Scientist: The site on this DUF2922 domain-containing protein from Candidatus Caldatribacterium mixes acidic loops with strands bearing arginines and small hydrophobic side chains. How does an antibody Fv accommodate both?
The target is: MSKILVMTFRNEEGRAFRIRLRYPREDLSSQDVNAVMDLILARNVFATSGGDLVEKVGAQIVETSTTSL
The starting VH and VL are: VH: EVQLVESGGGLIQPGGSLRLSCSASEFTLSKYDMTWVRQAPGKGLEWVSIIYLNGKTRYADSVKGRFSISRDDSRNTLYLQMNSLRAEDTAVYYCARRAPPVRIDKASMSFDIWGQGTMVTVSS VL: QSALTQPPSASGSPGQSVTISCTGTRSDLGDYGYVSWYQQHPGKAPKLIISEDSKRPSGVPARFSGSKSGNRASLTVSGLQTEDEADYYCSSLADILRGAVFGTGTKVTVL

Structure prediction before any mutation:
Amino acid sequence: MSKILVMTFRNEEGRAFRIRLRYPREDLSSQDVNAVMDLILARNVFATSGGDLVEKVGAQIVETSTTSL
Amino acid sequence: EVQLVESGGGLIQPGGSLRLSCSASEFTLSKYDMTWVRQAPGKGLEWVSIIYLNGKTRYADSVKGRFSISRDDSRNTLYLQMNSLRAEDTAVYYCARRAPPVRIDKASMSFDIWGQGTMVTVSS
Amino acid sequence: QSALTQPPSASGSPGQSVTISCTGTRSDLGDYGYVSWYQQHPGKAPKLIISEDSKRPSGVPARFSGSKSGNRASLTVSGLQTEDEADYYCSSLADILRGAVFGTGTKVTVL
């Protein structure tokens, strides 16, 4: 079973930009994720084709599982 | 009612300065990207400046270096500081709220709430 | 300089339809970004009537419709009424450096 943290932001032109982290820590809280996303916005380290990130949109944990037959 | 009210317009000589204010009612201004748009008498609409949710600002080339957009979250108020005014800055100045994008697959910039505007006249 | 091109005027009789074109200088008007439309009565602020090519905000009558194909957006006002006499502007995002660009404007006259 694999887990991916998907962090979604909005850029200046109004488009979504997603950052994916594989194998997030098991003890990761929503407060932890919000703090990371706030840091990403504050550091302004991502230059997208539609400008800088300006807003947090949300975050999700996406799980996938494979069943052997 | 959701509304925006501009103030601070008037008659000023070239080279002068004015500060426009825009008060928001019934919504939190800091939750939205906020914009100034101007319209010269008998002319069309011209985008002037935006302040994004995170505080980043951008300006039209015609005003860059002379105008400064800002907001005061505690007063729920948007400002436009206009310095080194020129005759071509004569216009009605509107503040406007950027509509939150619903479809995020393409670029968009639309304005769903407008104030009634404040007139700035730059004349000798 | 970077303006969307609109016809300067359009007219129709009550109950008829009027269609206003909006053409960009960039071929990506259909692919790059969404178009919005504004109505402006004399002495009044603009009012958003179409967003995201074809969406009507709450309170905008169903007789207003927007579409876009290729490098051309259109606003249609069907069942024309006297209060529809106004200036109409299209708009799109030019790029993040230039911000929103507005069309040259169309004055609609109800005959």
């Amino acid at each position: 079973m694999s887990k991916i943290l998907v962090m979604t932001f909005r850029n200046e032109e109004g488009r979504a930009f997603r950052i994916r982290l594989r194998y997030p820590r098991e003890d990761l809280s929503s407060q932890d994720v919000n703090a990371v996303m706030d840091l990403i916005l504050a550091r302004n380290v991502f230059a997208t084709s539609g400008g800088d990130l300006v807003e947090k949109v949300g975050a999700q944990i996406v799980e996938t599982s494979t069943t052997s037959l | 009612e959701v509304q925006l009210v501009e103030s601070g317009g008037g008659l000023i000589q070239p080279g002068g300065s004015l500060r426009l204010s825009c008060s928001a009612s019934e919504f939190t201004l800091s939750k939205y990207d906020m914009t100034w748009v101007r319209q010269a008498p008998g002319k069309g609409l011209e985008w002037v400046s935006i302040i994004y949710l995170n505080g980043k600002t951008r300006y039209a080339d015609s005003v860059k270096g002379r105008f400064s957009i800002s907001r005061d979250d505690s007063r729920n108020t948007l400002y436009l500081q206009m310095n080194s005014l020129r005759a071509e800055d004569t216009a009605v100045y509107y503040c406007a709220r950027r509509a939150p994008p619903v479809r995020i697959d393409k670029a968009s910039m639309s304005f769903d709430i407008w104030g009634q505007g404040t007139m700035v006249t730059v004349s000798s | 300089q970077s303006a969307l091109t609109q016809p300067p005027s359009a007219s129709g009789s009550p109950g008829q339809s009027v269609t206003i074109s909006c053409t960009g200088t960039r071929s990506d008007l259909g692919d790059y970004g969404y178009v919005s439309w504004y109505q402006q009565h004399p002495g009044k602020a603009p009012k958003l009537i179409i967003s995201e090519d074809s969406k009507r905000p709450s309170g905008v009558p169903a007789r207003f419709s927007g579409s876009k194909s290729g490098n051309r957006a259109s606003l249609t006002v069907s069942g024309l009424q006297t209060e529809d006499e106004a200036d109409y502007y299209c708009s799109s995002l030019a790029d993040i450096l230039r911000g929103a660009v507005f069309g040259t404007g169309t004055k609609v006259t109800v005959l």

Colleague: The structures are models, so every effect on binding is a prediction too. Numbering runs sequentially along each chain, not by antibody convention.

Scientist: VH Arg58, in CDR-H2, forms a salt bridge with target Glu12. Which way does R58W shift affinity?

Colleague: Sharply downward, by prediction. No reliable pose emerges, probably because tryptophan is bulky and cannot pair with the carboxylate.

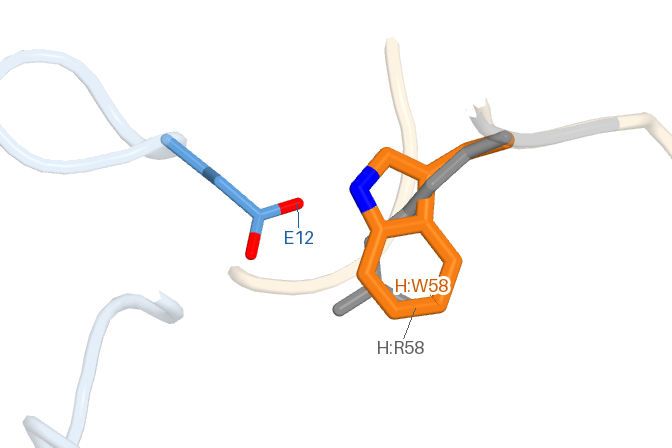
VH R58W overlaid on the parent pose near target Glu12, with the old side chain gray, the new orange and target residues blue. Only one of the repeated predictions is pictured each time, with dashes for its possible hydrogen bonds; the description keeps to bonds found in a majority of the models.

Scientist: VH Asp33 pairs with target Arg10, Tyr52 rests against Glu12 and Val54, Arg58 pairs with Glu12, and Lys106 grazes Gly14 and Arg15. Do VH D33Y, Y52F, R58K and K106R strengthen the hold?

Colleague: No, predicted binding is far weaker, with no dependable pose. Losing Asp33's charge may contribute, but the mutations aren't separated.

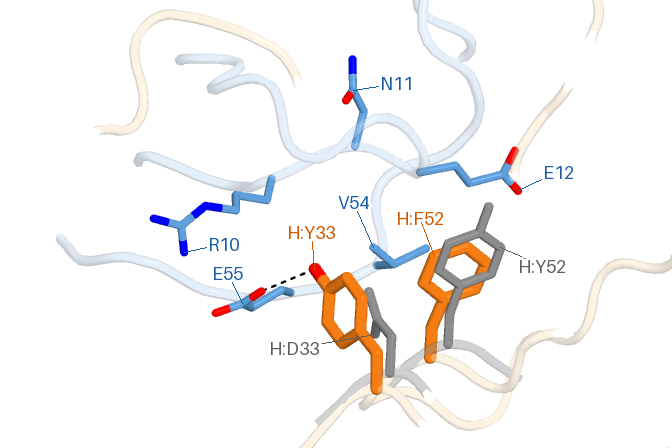
VH Y52F and D33Y near target Arg10, Glu12 and Val54.

Scientist: Take VH Y52V alone, removing the ring against target Glu12 and Val54. Stronger binder, weaker, or no change?

Colleague: Much weaker, as modeled. The complex doesn't settle, and valine is presumably too short to cover both residues.

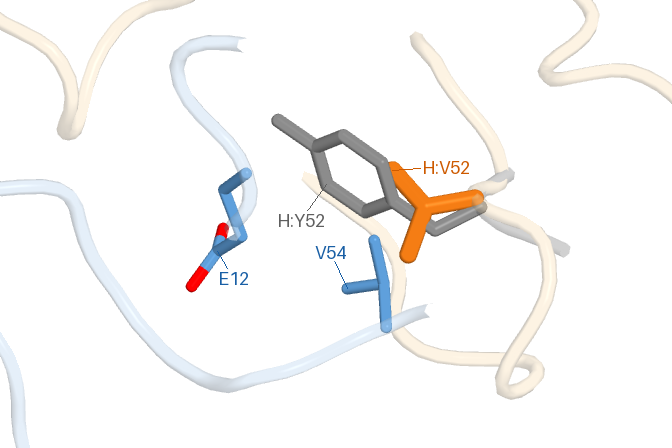
VH Y52V overlaid on the parent pose near target Glu12 and Val54.

Scientist: VL Leu93, in CDR-L3, lies against target Glu13. L93K: keep or toss?

Colleague: Toss; computed binding worsens. Lysine only brushes Glu12 and Glu13, and VL Ile96 loses contact with Glu12. Packing seems more useful here than a nearby positive charge.

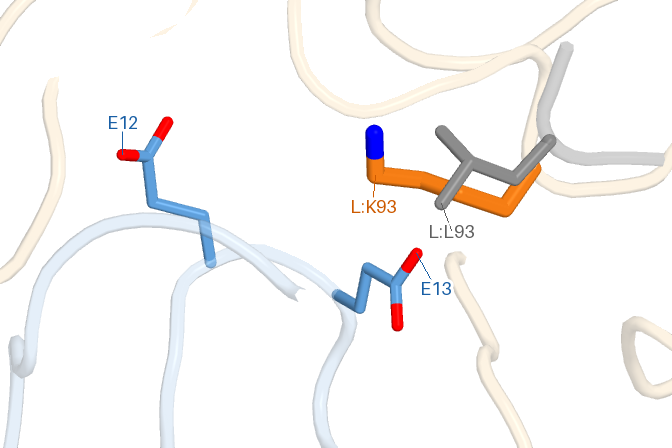
VL L93K near target Glu12 and Glu13.

Scientist: VH Ser108, in CDR-H3, shares a backbone hydrogen bond with target Glu13. Does S108R improve recognition?

Colleague: No, predicted recognition is far worse, and placement becomes uncertain. With the backbones so close, arginine may not fit.

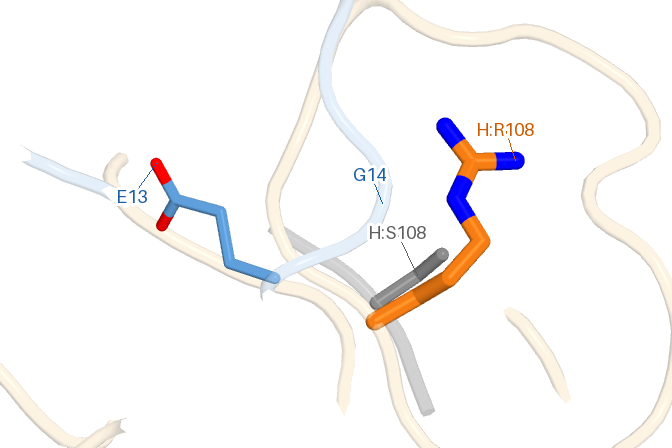
VH S108R near target Glu13 and Gly14.

Scientist: VH Ile104, in CDR-H3, touches target Ala16. Does the I104L mutant bind less or more avidly than the parent sequence?

Colleague: More avidly, the model predicts, so it becomes the parent sequence. Leucine contacts Arg15, Ala16 and Val57, and its backbone hydrogen-bonds with Ala16's. Branching farther from the backbone probably lets it reach across the strands.

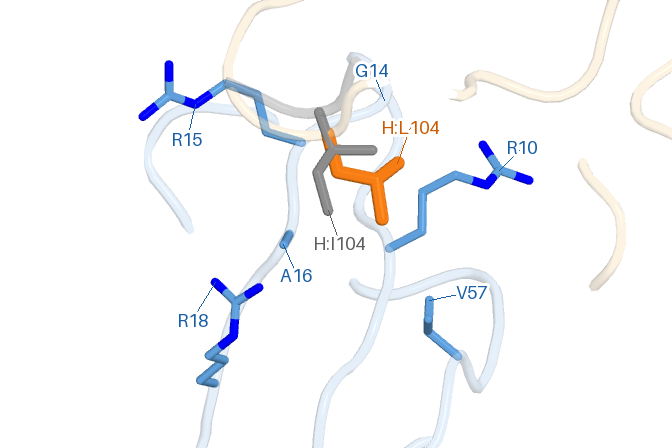
VH I104L near target Arg15, Ala16 and Val57.

Scientist: VH Asp33 pairs with target Arg10, Val102 has no lasting contact, Lys106 grazes Gly14 and Arg15, and Ala107 sits against Glu13. Where do VH D33F, V102P, K106R and A107G send affinity?

Colleague: Steeply down, in the prediction, leaving no trustworthy pose. Removing the salt bridge is again plausible, though K106R also recurs.

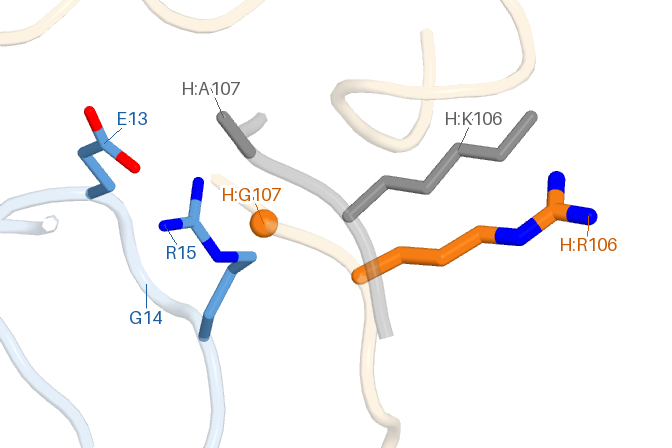
VH K106R and A107G near target Glu13, Gly14 and Arg15.

Scientist: VH Pro101 rests on target Arg10. Does P101R strengthen binding?

Colleague: No, it is expected to weaken greatly, with no convincing pose. A long, positive side chain could crowd and repel Arg10.

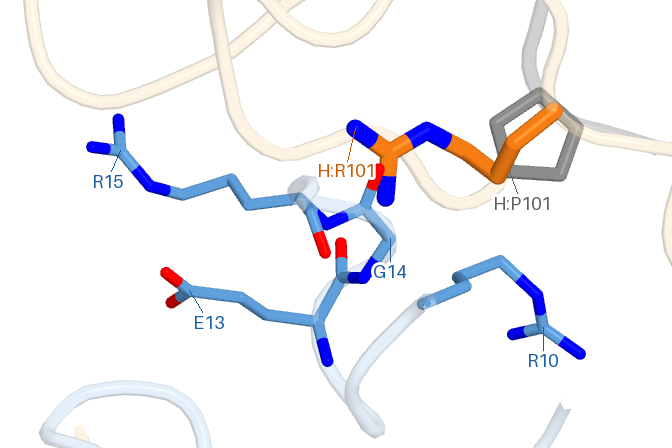
VH P101R overlaid on the parent pose near target Arg10 and Gly14.

Scientist: Now combine VH P101N and V102P with VL D31E and D95T. Of the old residues, only Pro101 has a steady contact, with target Arg10. Stronger, weaker or unchanged?

Colleague: Stronger, by prediction, and this becomes the parent sequence. Thr95 skims Glu13, while the other new residues make no lasting contact. VH Asn54 gains a backbone hydrogen bond with target Val54, and VL Arg98 now touches Gly50 and bonds to Ser49's backbone. VH Asp105 loses its bond to Arg15, and VL Ile96 leaves Glu12 and Glu13. The loops may be settling differently, but no single mutation can take the credit.

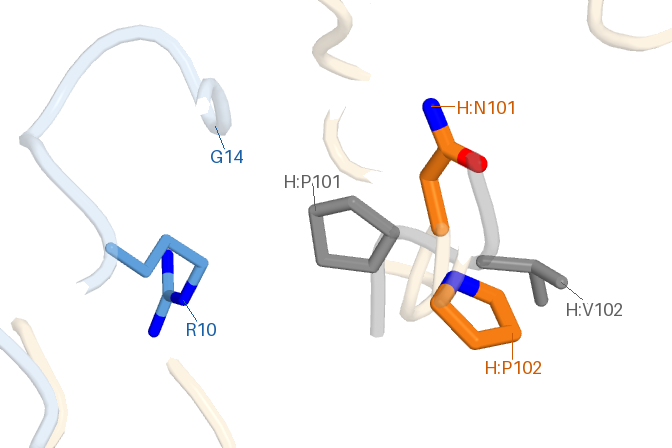
VH P101N and V102P near target Arg10 and Gly14.

Scientist: VH Ala107 sits against target Glu13. A107W: keep or toss?

Colleague: Toss; modeled binding is much worse, without a clear pose. There is probably no room for an indole against that loop.

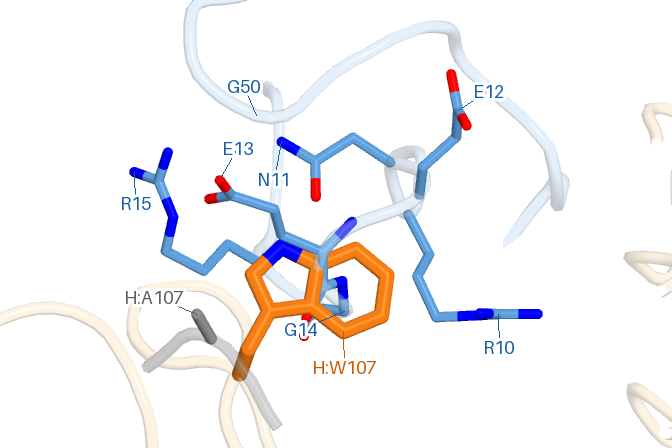
VH A107W overlaid on the parent pose near target Glu13, Gly14 and Arg15.

Scientist: VH Asp105 now only grazes target Arg15. Does D105Y improve recognition?

Colleague: No, predicted recognition falls sharply. Tyrosine also just grazes Arg15. VH Asn101 gains a hydrogen bond to Gly14's backbone, and VL Arg98 loses its bond to Ser49. These shifts don't readily explain so large a drop.

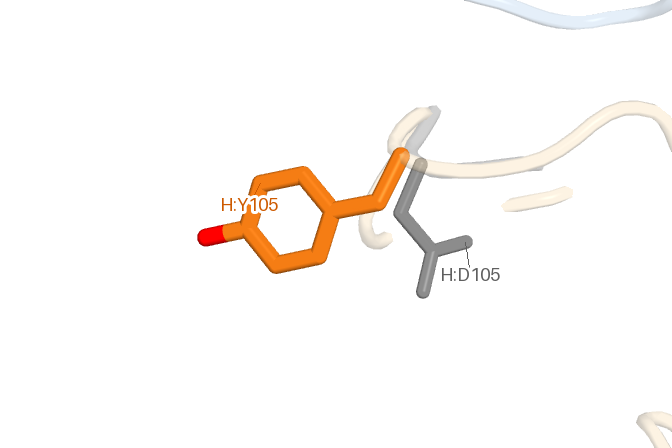
VH D105Y, with no target residue close enough to be drawn.

Scientist: VH Leu104 spans target Arg10, Arg15, Ala16 and Val57, while VH Ala107, VH Ser108 and, faintly, VL Thr95 meet Glu13. With VH L104I, A107S and S108G plus VL T95D, is binding less or more avid?

Colleague: Far less avid, as computed. Ser107 hydrogen-bonds to Glu13 and touches Arg15, and Gly108 keeps the backbone bond. But Ile104 retains only Ala16, Asp95 has no steady contact, VL Tyr32 lets go of Glu13, and VL Arg98 loses Ser49. These losses seem to outweigh the gains.

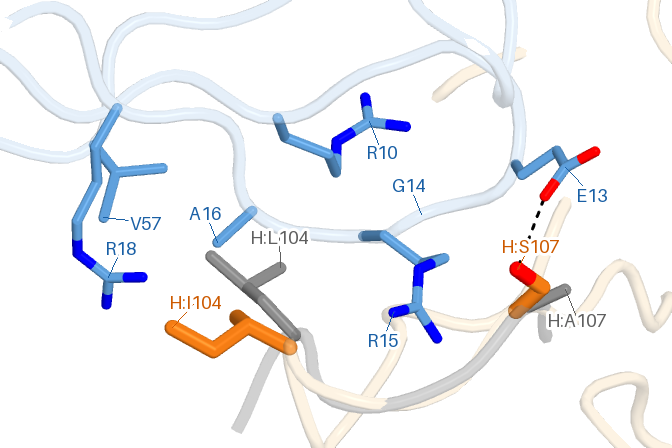
VH L104I and A107S near target Glu13, Arg15, Ala16 and Val57.

Scientist: VH Tyr52 now hydrogen-bonds to target Glu12, Lys56 pairs with Asp52, Ser108 bonds to Glu13, and VL Thr95 skims it. Which direction for VH Y52R, K56W and S108L with VL T95A?

Colleague: Predicted affinity drops a long way, and no pose is credible. Lost pairing and crowding are both candidates.

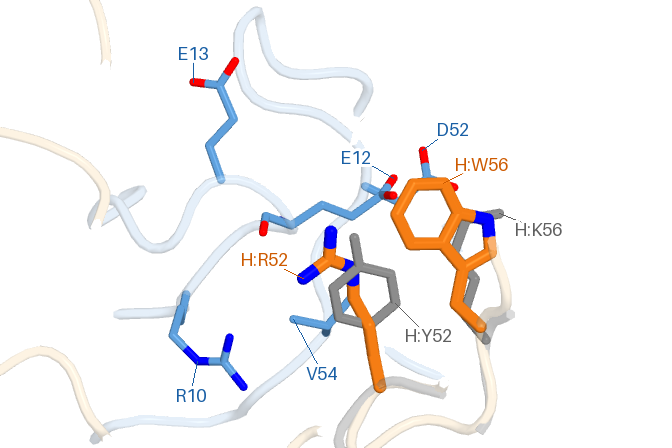
VH K56W and Y52R overlaid on the parent pose near target Glu12, Asp52 and Val54.

Scientist: VH Tyr52 and Arg58 hold target Glu12, Asn54 bonds to the backbone of Leu53 and Val54, and Arg98 to that of Glu12 and Glu13. Do VH Y52T, N54V, R58Y and R98K tighten the hold?

Colleague: No, the predicted hold is far looser, and the pose is unresolved. Disturbing so much around Glu12 is a likely cause.

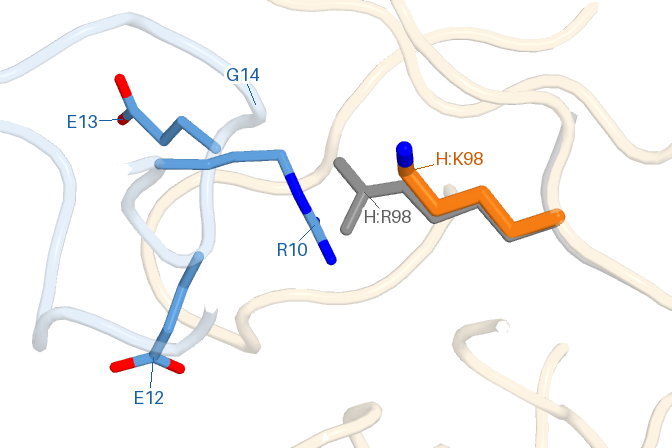
VH R98K overlaid on the parent pose near target Arg10, Glu12 and Glu13.

Scientist: VH Leu104 covers target Ala16 and Val57, beside Arg10 and Arg15. Which bin for L104E: stronger, weaker or unchanged?

Colleague: Much weaker, by prediction. Glutamate finds a salt bridge with target Arg18, but the leucine's packing disappears and VL Tyr32 releases Glu13. The new charge pair apparently cannot compensate.

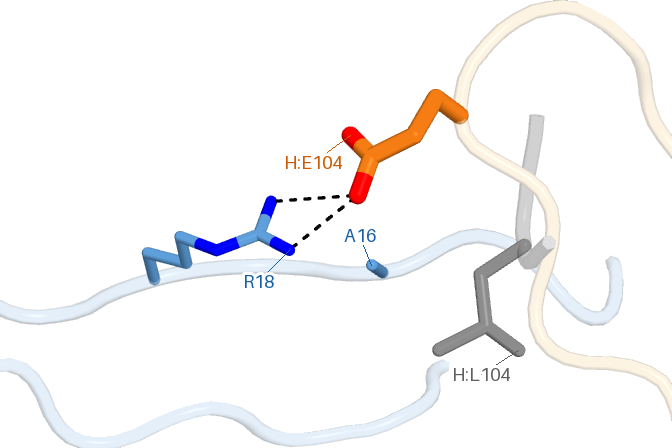
VH L104E near target Ala16 and Arg18, with the old binder overlaid on the new pose.

Scientist: VH Tyr52, Arg58 and Arg98 all engage target Glu12, and Leu104 covers Ala16 and Val57. VH Y52F, R58K, R98H and L104G: keep or toss?

Colleague: Toss; expected binding is far worse, with no settled pose. Phenylalanine lacks the hydroxyl and glycine cannot supply the packing, though neither effect is isolated.

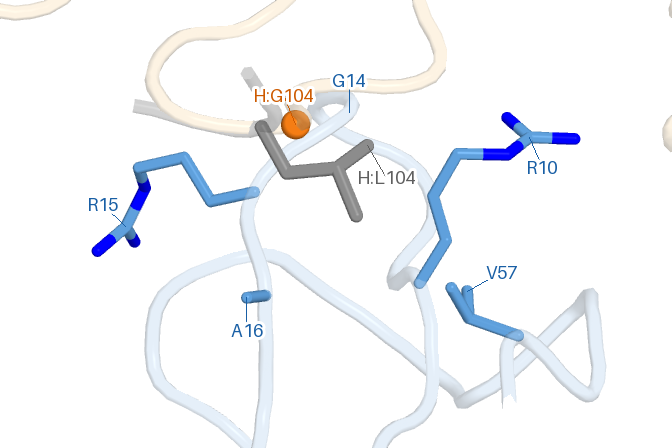
VH L104G overlaid on the parent pose near target Arg15, Ala16 and Val57.

Scientist: VL Arg98 pairs with target Glu13, bonds to Ser49's backbone and touches Gly50. Does R98K improve recognition?

Colleague: No, predicted recognition worsens greatly, and the pose becomes unreliable. Lysine keeps the charge but probably cannot bridge both loops as the broad guanidinium does.

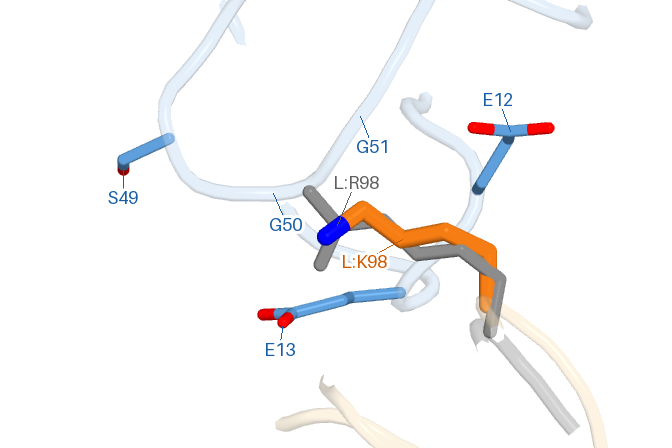
VL R98K near target Glu13, Ser49 and Gly50.

Scientist: Which design comes out best?

Colleague: The one carrying VH P101N, V102P and I104L with VL D31E and D95T. It is predicted to bind far better than the start, with moderate confidence in the interface.
Its sequence is: VH: EVQLVESGGGLIQPGGSLRLSCSASEFTLSKYDMTWVRQAPGKGLEWVSIIYLNGKTRYADSVKGRFSISRDDSRNTLYLQMNSLRAEDTAVYYCARRAPNPRLDKASMSFDIWGQGTMVTVSS VL: QSALTQPPSASGSPGQSVTISCTGTRSDLGEYGYVSWYQQHPGKAPKLIISEDSKRPSGVPARFSGSKSGNRASLTVSGLQTEDEADYYCSSLATILRGAVFGTGTKVTVL

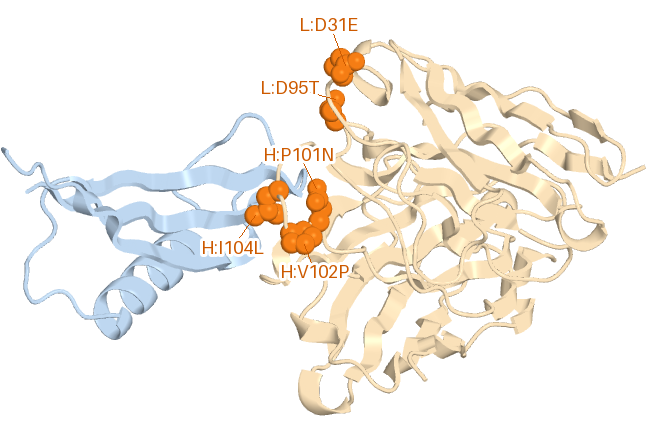
The final complex, with the target pale blue, the binder pale orange and changed side chains as orange spheres.

Scientist: So what does this target want?

Colleague: The predictions favor surrounding its Glu12 and Glu13. VH Tyr52 and Arg58 hold Glu12, VL Tyr32, Leu93 and Arg98 meet Glu13, and VH Arg98 bonds to the backbone of both. Small residues suit VH 107 and 108, and leucine suits VH 104, over target Ala16 and Val57. VH Asp33 pairs with target Arg10, Lys56 with Asp52, and Asn54 bonds to nearby backbone, though these were only changed in combinations.

The models disfavor bulk against the Glu13 loop, valine at VH 52, tryptophan at VH 58, arginine at VH 101, tyrosine at VH 105 and lysine for VL Arg98. They also argue against trading the packing at VH 104 or VL 93 for a charge, even a complementary one.